# Design review: a nanobody against a YbgC/FadM family thioesterase

The target is a YbgC/FadM family acyl-CoA thioesterase from Pseudomonadota.

Target sequence: MNTEIKVYYEDTDASERVYYANYLKFLERGRTDYLYNLGFTHKNILAKYKFYFVVKNCKIDYIKPAYFEDTLKITTKIINISKVKILFHQQIKKKEELLVDSEILITPVFFNGKIAKIPNEMLEKFST

Starting nanobody, the binder, numbered sequentially along its chain: QVQLVESGGGLVQAGGSLRLSCAASGFTSSDLEFHWYRQAPGKEREWVAAIDREDGSTHYADSVKGRFTISRDNAKNTVYLQMNSLKPEDTAVYYCNVLEIDDDGDFEDYWGQGTQVTVSA

This is the structural model for those sequences.
């Protein structure tokens, strides 16, 4: 799954490089687009199943910086899934150059913070 | 104490088959998911397959779909990985992993020591 992001001034620091924390926002848009492509939205998941996803762990390698007005491609793939977690492999590229390489672990939770279980019907759609 | 013991690794020719076993003990929850992972030399650990202990639902990595089958025997608390049509790129140390989900909604991963699978051309 690919997501395109343009780097705006708000995404950068004084050096015109993307501030490191903002890569997490770009990655989140990639995961959201992944859900949309499978027919899910955050809203319909919450309405139907009463849980939402939170990030439990990130592993991020910052290889090369992105700059103001760069066009970035976010690639998003599931590399592990269970009823209580999804592990994504996500990369950020400029053209063919790898800038960020990451693994992002998400878990479903109810509003009280307890871990929810992903229903089999959702797991089947994520299994590819 | 939680224990995971893998067995069934070995040397096999390409196109051959092996069956891995993982015997699990010492868990306090019956809400378990069994996983197989593998790690080739110089590569990161890679997820292979999963089975839910209770409902038996299975999931596979794309690289092994149609060739590998995960199964369980709940009476023995054992999970199996049947590996058919083996390729040299399947060469790796194979690890059993159990995801234990407790009553408080937390989960923990437990890992075995691994069993070597070597597929010769």
């Amino acid at each position: 799954m690919n997501t395109e992001i343009k780097v705006y001034y708000e995404d950068t620091d004084a050096s015109e490089r993307v501030y490191y924390a903002n890569y997490l926002k770009f990655l989140e848009r990639g995961r959201t687009d992944y859900l949309y492509n499978l027919g899910f939205t955050h809203k319909n998941i919450l309405a139907k199943y009463k849980f939402y996803f939170v990030v439990k762990n990130c592993k991020i390698d910052y290889i090369k910086p992105a700059y103001f007005e760069d066009t970035l491609k976010i690639t998003t793939k599931i590399i592990n899934i269970s009823k209580v977690k999804i592990l994504f492999h996500q990369q950020i590229k400029k053209k063919e150059e790898l800038l960020v390489d990451s693994e992002i672990l998400i878990t479903p939770v109810f509003f009280n913070g307890k871990i929810a279980k992903i229903p089999n019907e959702m797991l089947e759609k994520f299994s590819t | 104490q939680v224990q995971l013991v893998e067995s069934g690794g070995g040397l096999v020719q390409a196109g051959g088959s092996l069956r891995l076993s993982c015997a699990a003990s010492g868990f306090t929850s019956s809400d378990l998911e069994f996983h197989w992972y593998r790690q080739a030399p110089g590569k990161e650990r890679e997820w292979v397959a999963a089975i839910d202990r209770e409902d038996g639902s299975t999931h596979y990595a794309d690289s092994v779909k149609g060739r590998f089958t995960i199964s369980r025997d709940n009476a023995k608390n054992t999970v199996y990985l049947q590996m058919n049509s083996l390729k040299p790129e399947d060469t790796a140390v194979y690890y059993c992993n159990v995801l234990e989900i407790d009553d408080d909604g937390d989960f923990e991963d437990y890992w075995g020591q691994g069993t070597q699978v070597t597929v010769s051309a």

The structures and binding outcomes below all come from computation; none was measured.

## Step 1: D52W and H59F

The first step makes two replacements in the binder's CDR2, D52W and H59F. The predicted affinity is flagged up, by a large margin, and both replacements carry forward into the new parent.

In the starting design, Asp52 forms a salt bridge with the target's Lys83, while His59 packs on Leu123 and hydrogen-bonds to Ser127. Trp52 instead covers Ser82, Lys83 and Leu123 and hydrogen-bonds to Asn120. Phe59 lies against Asn120, Leu123 and Glu124. Nearby, binder Ser57 gains a hydrogen bond to Asn120, though Glu44 loses its salt bridge with Lys59. The likely reason for the gain is the larger aromatic surface, which seems to be worth more than the charge and polar contacts given up. The two replacements are not separated here.

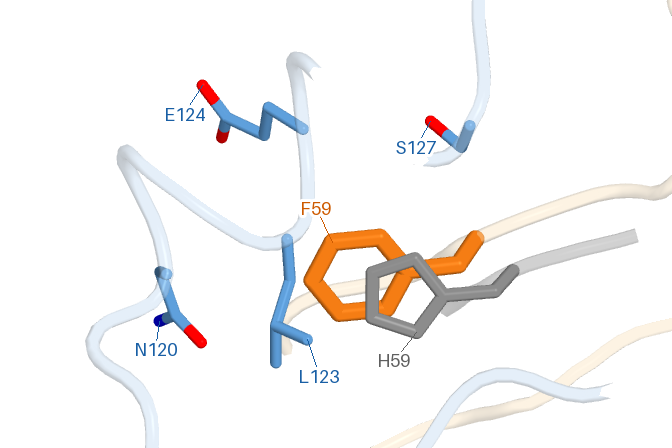
D52W and H59F step, close-up of H59F near target Asn120, Leu123, Glu124 and Ser127, with the old side chain gray, the new one orange and the target blue. Dashes in these pictures mark polar contacts in a single prediction; the text counts only contacts that most of the models share.

## Step 2: E33L and W52D

This step pairs E33L in CDR1 with W52D in CDR2, which restores the starting residue at 52. The variant probably binds the target much worse, so the parent stays as it was.

In the parent, Glu33 hydrogen-bonds to Ser82, packs on Ser82 and Lys83, and uses its side chain to hydrogen-bond to the backbone of Lys83. Trp52 makes the contacts gained in step 1. The model settles on no reliable pose for the variant, so its new contacts cannot be read. One plausible factor is that leucine's side chain cannot hydrogen-bond as glutamate's does, but the loss of Trp52 may matter as much.

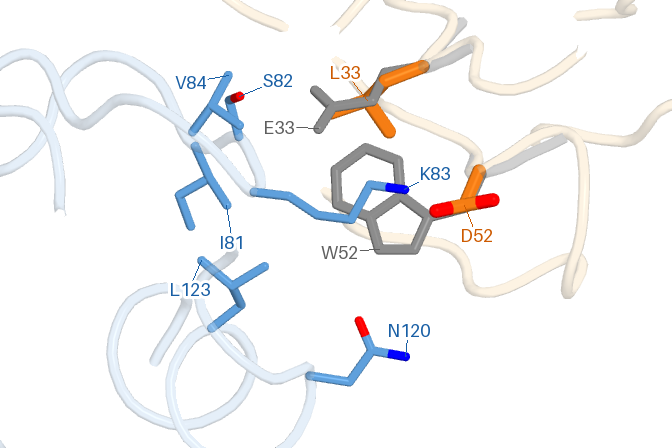
E33L and W52D, laid onto the earlier design's pose, near target Ile81, Ser82, Lys83, Val84, Asn120 and Leu123.

## Step 3: D55E and I101F

The replacements are D55E in CDR2 and I101F in CDR3. The sequence containing them is predicted to bind the target far more loosely, and neither is kept.

Asp55 hydrogen-bonds to the target's Asn120 in the parent; Glu55, with the same charge but a longer side chain, holds no steady contact. Phe101 reaches more of the target than Ile101 did, touching Lys83 and Lys117 as well as Val84. Yet Trp52 and Ser57 also lose their hydrogen bonds to Asn120, and Glu33 loses its bond to Ser82. The lost polar contacts probably outweigh the extra packing, though the model cannot say which replacement starts the trouble.

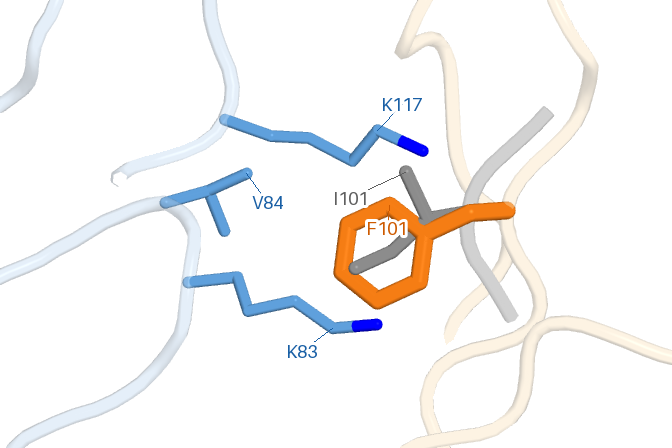
I101F, with the old binder laid onto the new pose, near target Lys83, Val84 and Lys117.

## Step 4: F59L and F107D

Here F59L in CDR2 is combined with F107D in CDR3. Looking at this pair, the predicted binding verdict is strongly unfavorable, and the parent is unchanged.

Leu59 still finds nonpolar company, packing on Ile81, Leu123, Glu124 and Ser127, but it leaves Asn120. Phe107 packs on Val84, Lys85 and Ile115 in the parent; Asp107 gives up Ile115 and adds a salt bridge with Lys85. Elsewhere, Trp52 loses its contact with Ser82 and its hydrogen bond to Asn120. New charge pairing therefore does not rescue the design, perhaps because two aromatic rings are gone at once.

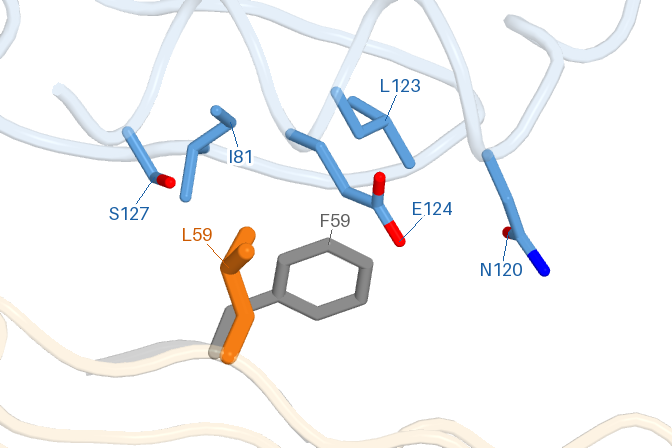
F59L near target Ile81, Asn120, Leu123, Glu124 and Ser127.

## Step 5: W52S and G105F

This step makes W52S in CDR2 and G105F in CDR3. Relative to the parent, predicted binding deteriorates sharply, and both replacements are dropped.

Ser52 keeps only packing on Lys83, losing Trp52's contacts with Ser82, Leu123 and Asn120. Gly105 grazes Val84 and Ile115 in the parent, whereas Phe105 packs on Gly113. Three salt bridges appear, from Glu54 to Lys117, Asp55 to Lys83 and Asp106 to Lys56, while Asp31 loses its own to Lys83. Serine is probably too small to replace the tryptophan surface, but the effect of Phe105 is not isolated.

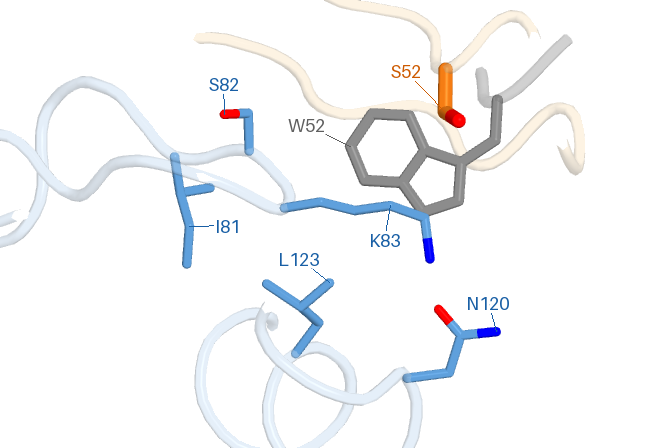
W52S near target Ile81, Ser82, Lys83, Asn120 and Leu123.

## Step 6: F59I and D103N

The next pair is F59I in CDR2 and D103N in CDR3. The predicted affinity is flagged down, again by a wide margin, and the parent stands.

Phe59's packing on Asn120, Leu123 and Glu124 gives way to a light touch on Ile81 by Ile59. Residue 103 has no steady target contact either before or after. Trp52 also loses its hydrogen bond to Asn120, and Asp31 its salt bridge with Lys83. The visible losses are consistent with isoleucine, which is nonpolar but smaller and has no ring, covering this patch poorly. A contribution from D103N cannot be excluded.

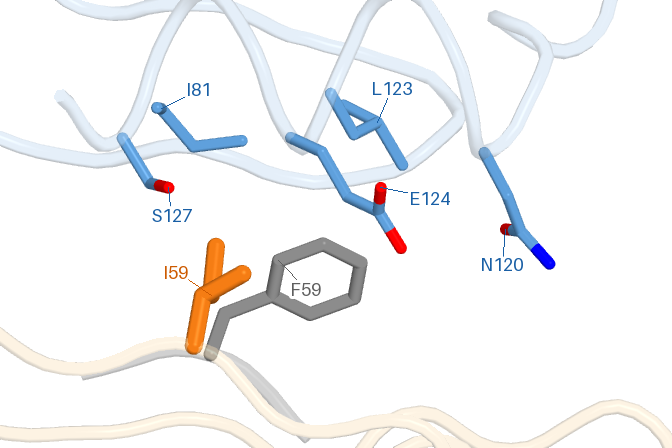
F59I near target Ile81, Asn120, Leu123, Glu124 and Ser127.

## Step 7: E33Q and L99E

E33Q in CDR1 is tried with L99E in CDR3. This variant binds the target much worse, probably, and is not carried forward.

The parent's Glu33 bonds to Ser82 and to the backbone of Lys83, and Leu99 packs on Lys85. No dependable pose emerges for the variant, so the contacts do not explain the result directly. Glutamine is close to glutamate in size but lacks its negative charge, and that loss beside Lys83 may hurt. Glu99 puts a charge where a nonpolar side chain was, and its share remains unknown.

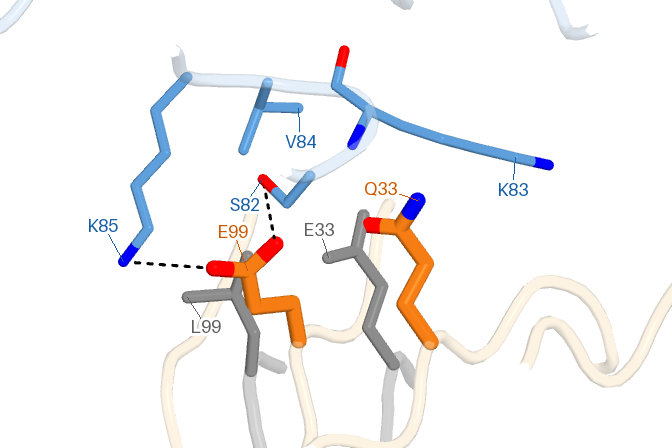
E33Q and L99E near target Ser82, Lys83, Val84 and Lys85.

## Step 8: E33L and I101E

E33L returns, this time alongside I101E in CDR3. The sequence containing this pair is predicted to bind the target far more loosely, so the parent remains.

Leu33 would replace Glu33's charge and hydrogen bonds with a purely nonpolar side chain; Glu101 would replace an isoleucine that packs on Val84. Once more the variant's placement is too uncertain to read. The same inference about Glu33 applies, that a charged, hydrogen-bonding side chain suits the Ser82 and Lys83 region, but each test of E33L has had a different partner and none has stood alone.

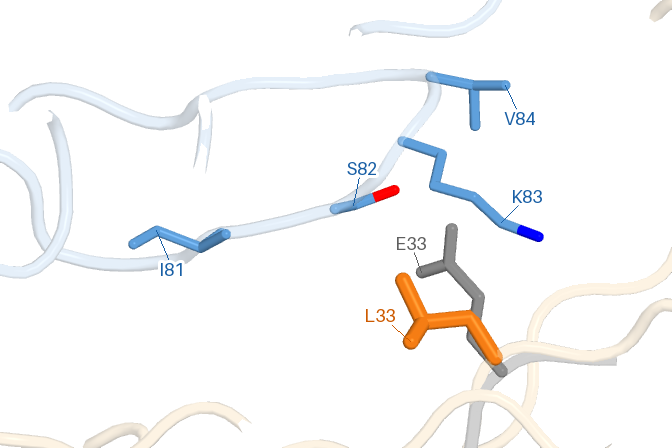
E33L, laid onto the earlier design's pose, near target Ile81, Ser82, Lys83 and Val84.

## Step 9: W52Q and F107I

This step joins W52Q in CDR2 to F107I in CDR3. Looking at these replacements, the predicted verdict is strongly unfavorable, and neither is kept.

Trp52 spans Ser82, Lys83 and Leu123 and bonds to Asn120, while Phe107 covers Val84, Lys85 and Ile115. With the variant's pose unresolved, there are no new contacts to compare. Glutamine can still hydrogen-bond, so lost aromatic surface is the likelier problem, whether at 52, at 107 or at both.

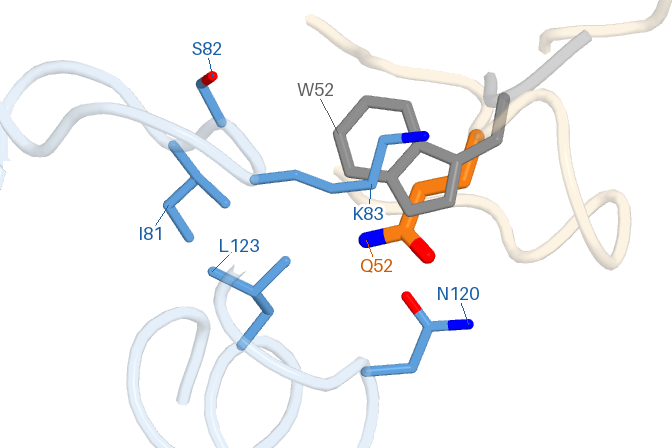
W52Q, laid onto the earlier design's pose, near target Ile81, Ser82, Lys83, Asn120 and Leu123.

## Step 10: W52T and S57T

Both replacements, W52T and S57T, fall in CDR2. Relative to the parent, predicted binding deteriorates by a large margin, and the parent is retained.

Trp52 and Ser57 both hydrogen-bond to Asn120 in the parent, and Trp52 adds its broad packing. The model gives no trustworthy position for either threonine. S57T is a mild change that keeps a hydroxyl group, whereas W52T removes a large aromatic side chain, so the latter looks the more probable cause. That remains an inference, since the two are tested together.

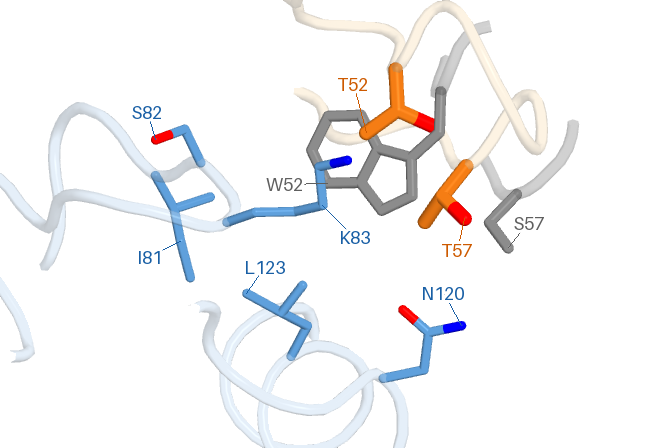
W52T and S57T near target Ile81, Ser82, Lys83, Asn120 and Leu123.

## Step 11: G105K and F107Y

Two CDR3 replacements come together here, G105K and F107Y. The predicted affinity is flagged up, a plain gain, and both enter the new parent.

Tyr107 keeps the packing on Val84 and Lys85, adds Lys56 and gives up Ile115. Lys105 merely grazes Ile115, much as Gly105 did. Around them, Asp103 gains a salt bridge with Lys117, Asp106 gains one with Lys56, and Trp52 now reaches Ile81; Tyr37 loses its hydrogen bond to Asn80. Tyrosine preserves the aromatic ring, and the new pairing of binder aspartates with target lysines may supply the gain. Which replacement brings it about is not resolved.

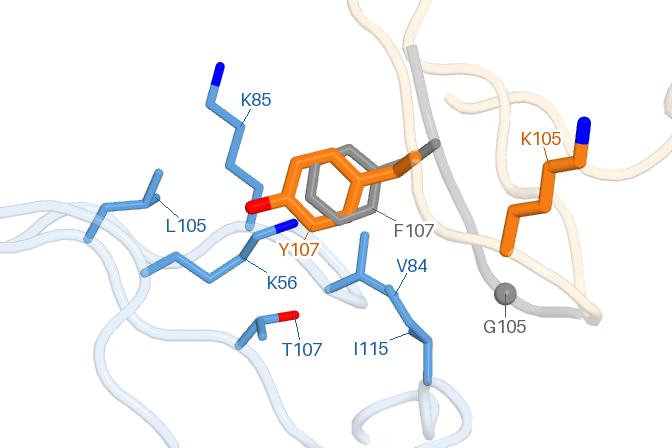
F107Y and G105K near target Lys56, Val84, Lys85, Leu105, Thr107 and Ile115.

## Step 12: F59H and K105G

F59H in CDR2 and K105G in CDR3 each restore a starting residue. The variant probably binds the target much worse, and the parent keeps Phe59 and Lys105.

Phe59 in this parent packs on Ile81, Leu123 and Glu124; His59 only brushes Leu123 and Ser127. Gly105 makes similarly light contact with Val84, Ile115 and Lys117. The salt bridges from Asp103 to Lys117 and from Asp106 to Lys56 disappear, although Tyr37 recovers its bond to Asn80. Histidine is aromatic but more polar than phenylalanine, which may suit this largely nonpolar patch less well.

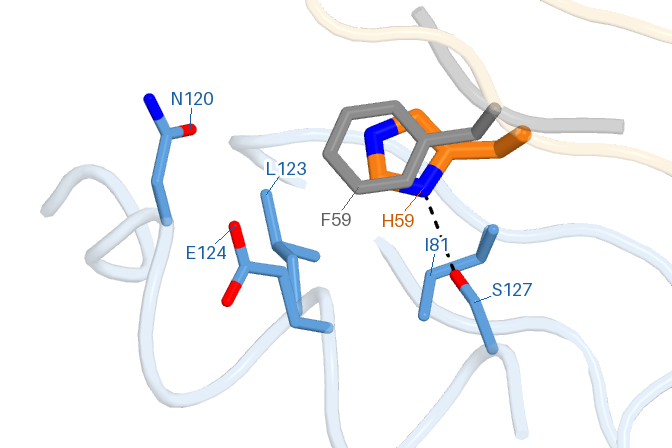
F59H near target Ile81, Asn120, Leu123, Glu124 and Ser127.

## Step 13: I101T and D109Q

This step makes I101T and D109Q, both in CDR3. The sequence containing them is predicted to bind the target more tightly, a plain improvement, and both are carried forward.

Ile101 packs on Val84; Thr101 instead packs on Lys117 and hydrogen-bonds to it. Asp109 has a salt bridge with Lys85, which Gln109 exchanges for a hydrogen bond. Tyr37 regains its bond to Asn80, while Asp103 loses its salt bridge with Lys117 and Leu99 its packing on Lys85. Threonine's polarity probably suits Lys117, but the contacts show losses as well as gains and do not fully account for the result.

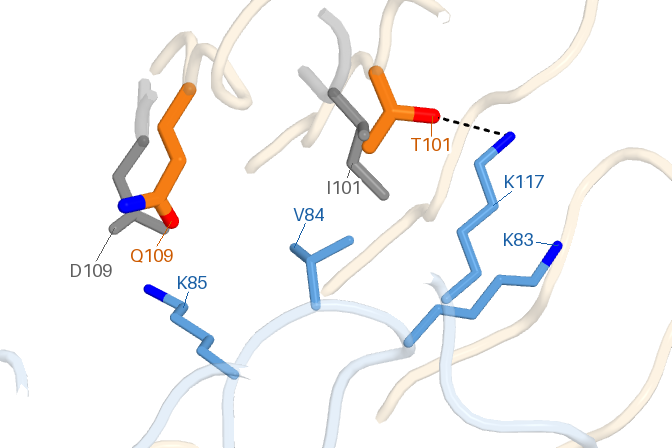
I101T and D109Q near target Lys83, Val84, Lys85 and Lys117.

## Step 14: D31G and D104P

D31G in CDR1 is paired with D104P in CDR3. Looking at this pair, the predicted binding verdict is unfavorable, a plain loss, and the parent stays.

Asp31 forms salt bridges with Lys83 and Lys117, and Gly31 makes no steady contact. Asp104 has a salt bridge with Lys114, where Pro104 just skims Ile115. Asp102 picks up a salt bridge with Lys117, but Gln109 loses its hydrogen bond to Lys85. Removing two negative charges from a lysine-rich surface is the likely reason, with no way to divide the blame.

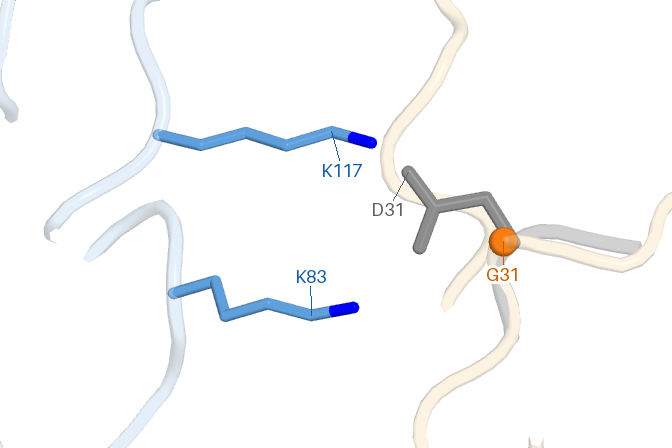
D31G near target Lys83 and Lys117.

## Step 15: F59H and D106Y

F59H appears again, now with D106Y in CDR3. Relative to the parent, predicted binding deteriorates sharply, and neither replacement is kept.

The parent's Phe59 packs on Ile81, Leu123 and Glu124, and its Asp106 pairs with Lys56 while packing on Ile115. The variant has no pose firm enough to interpret. Tyrosine lacks aspartate's charge for Lys56, and histidine is again the more polar ring at 59; either could contribute.

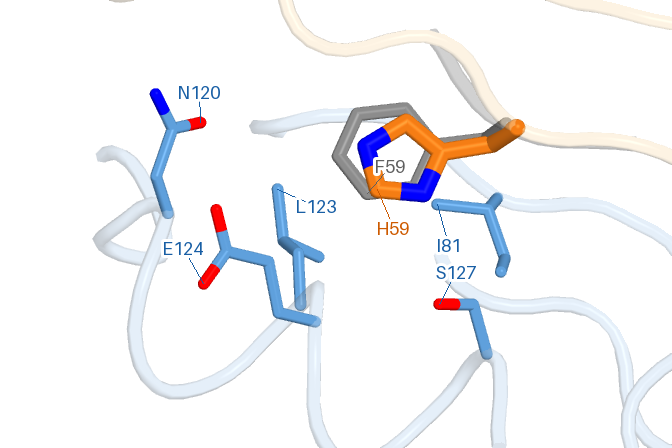
F59H, laid onto the earlier design's pose, near target Ile81, Asn120, Leu123, Glu124 and Ser127.

## Step 16: D55R and D103F

The replacements are D55R in CDR2 and D103F in CDR3. The predicted affinity is flagged down by a large margin, and the parent is unchanged.

Asp55 hydrogen-bonds to Asn120, and Asp103 lightly touches Lys114 and Lys117. The model cannot place the variant with confidence. Both replacements remove a negative charge, and Arg55 adds a positive one, which is a plausible handicap near so many target lysines.

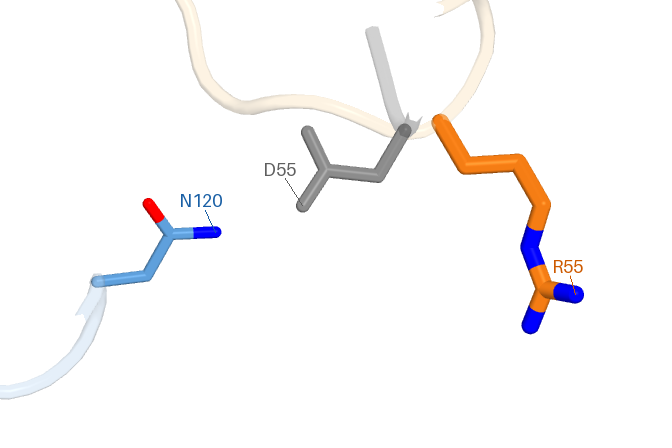
D55R, laid onto the earlier design's pose, near target Asn120.

## The design that stands

The overall best is the parent set in step 13, carrying D52W, H59F, I101T, G105K, F107Y and D109Q. It is predicted to bind far better than the starting design.

Final nanobody sequence: QVQLVESGGGLVQAGGSLRLSCAASGFTSSDLEFHWYRQAPGKEREWVAAIWREDGSTFYADSVKGRFTISRDNAKNTVYLQMNSLKPEDTAVYYCNVLETDDDKDYEQYWGQGTQVTVSA

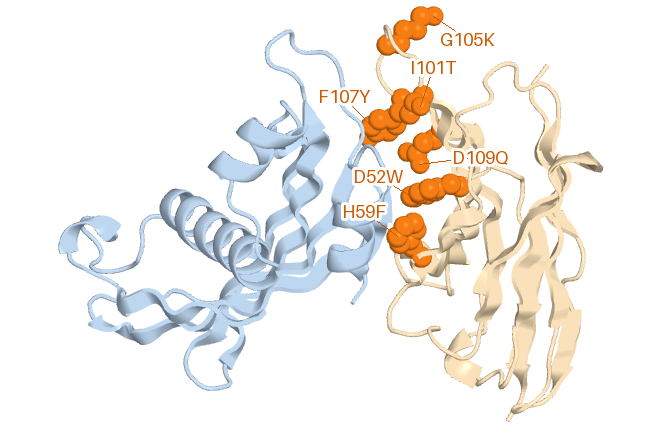
The whole final complex, with the target pale blue, the binder pale orange and the side chains that differ from the start shown as orange spheres.

## What this target wants from a binder

The predictions favor large aromatic side chains in CDR2. Position 52 wants tryptophan over Ser82, Lys83 and Leu123: aspartate, serine, glutamine and threonine all fare worse there. Position 59 wants phenylalanine against Ile81, Leu123 and Glu124, and leucine, isoleucine and histidine all fall short. Every one of these tests included a second replacement, but the pattern holds across different partners.

The target's lysines favor acidic partners. Glu33 is best left alone, since both leucine and glutamine accompany large losses. Asp31, Asp104 and Asp106 pair with lysines, and Asp55 holds Asn120; replacing any of them coincides with weaker predicted binding, though never in isolation.

In CDR3, position 107 favors an aromatic side chain, with tyrosine in the best design and aspartate and isoleucine in losing pairs. Threonine at 101 and glutamine at 109 arrive together in a gain, so their separate value is open, as is that of Lys105. The things to avoid are small or polar stand-ins for the CDR2 aromatics, loss of acidic side chains facing lysines, and the assumption that more packing or a new salt bridge will repay a lost anchor.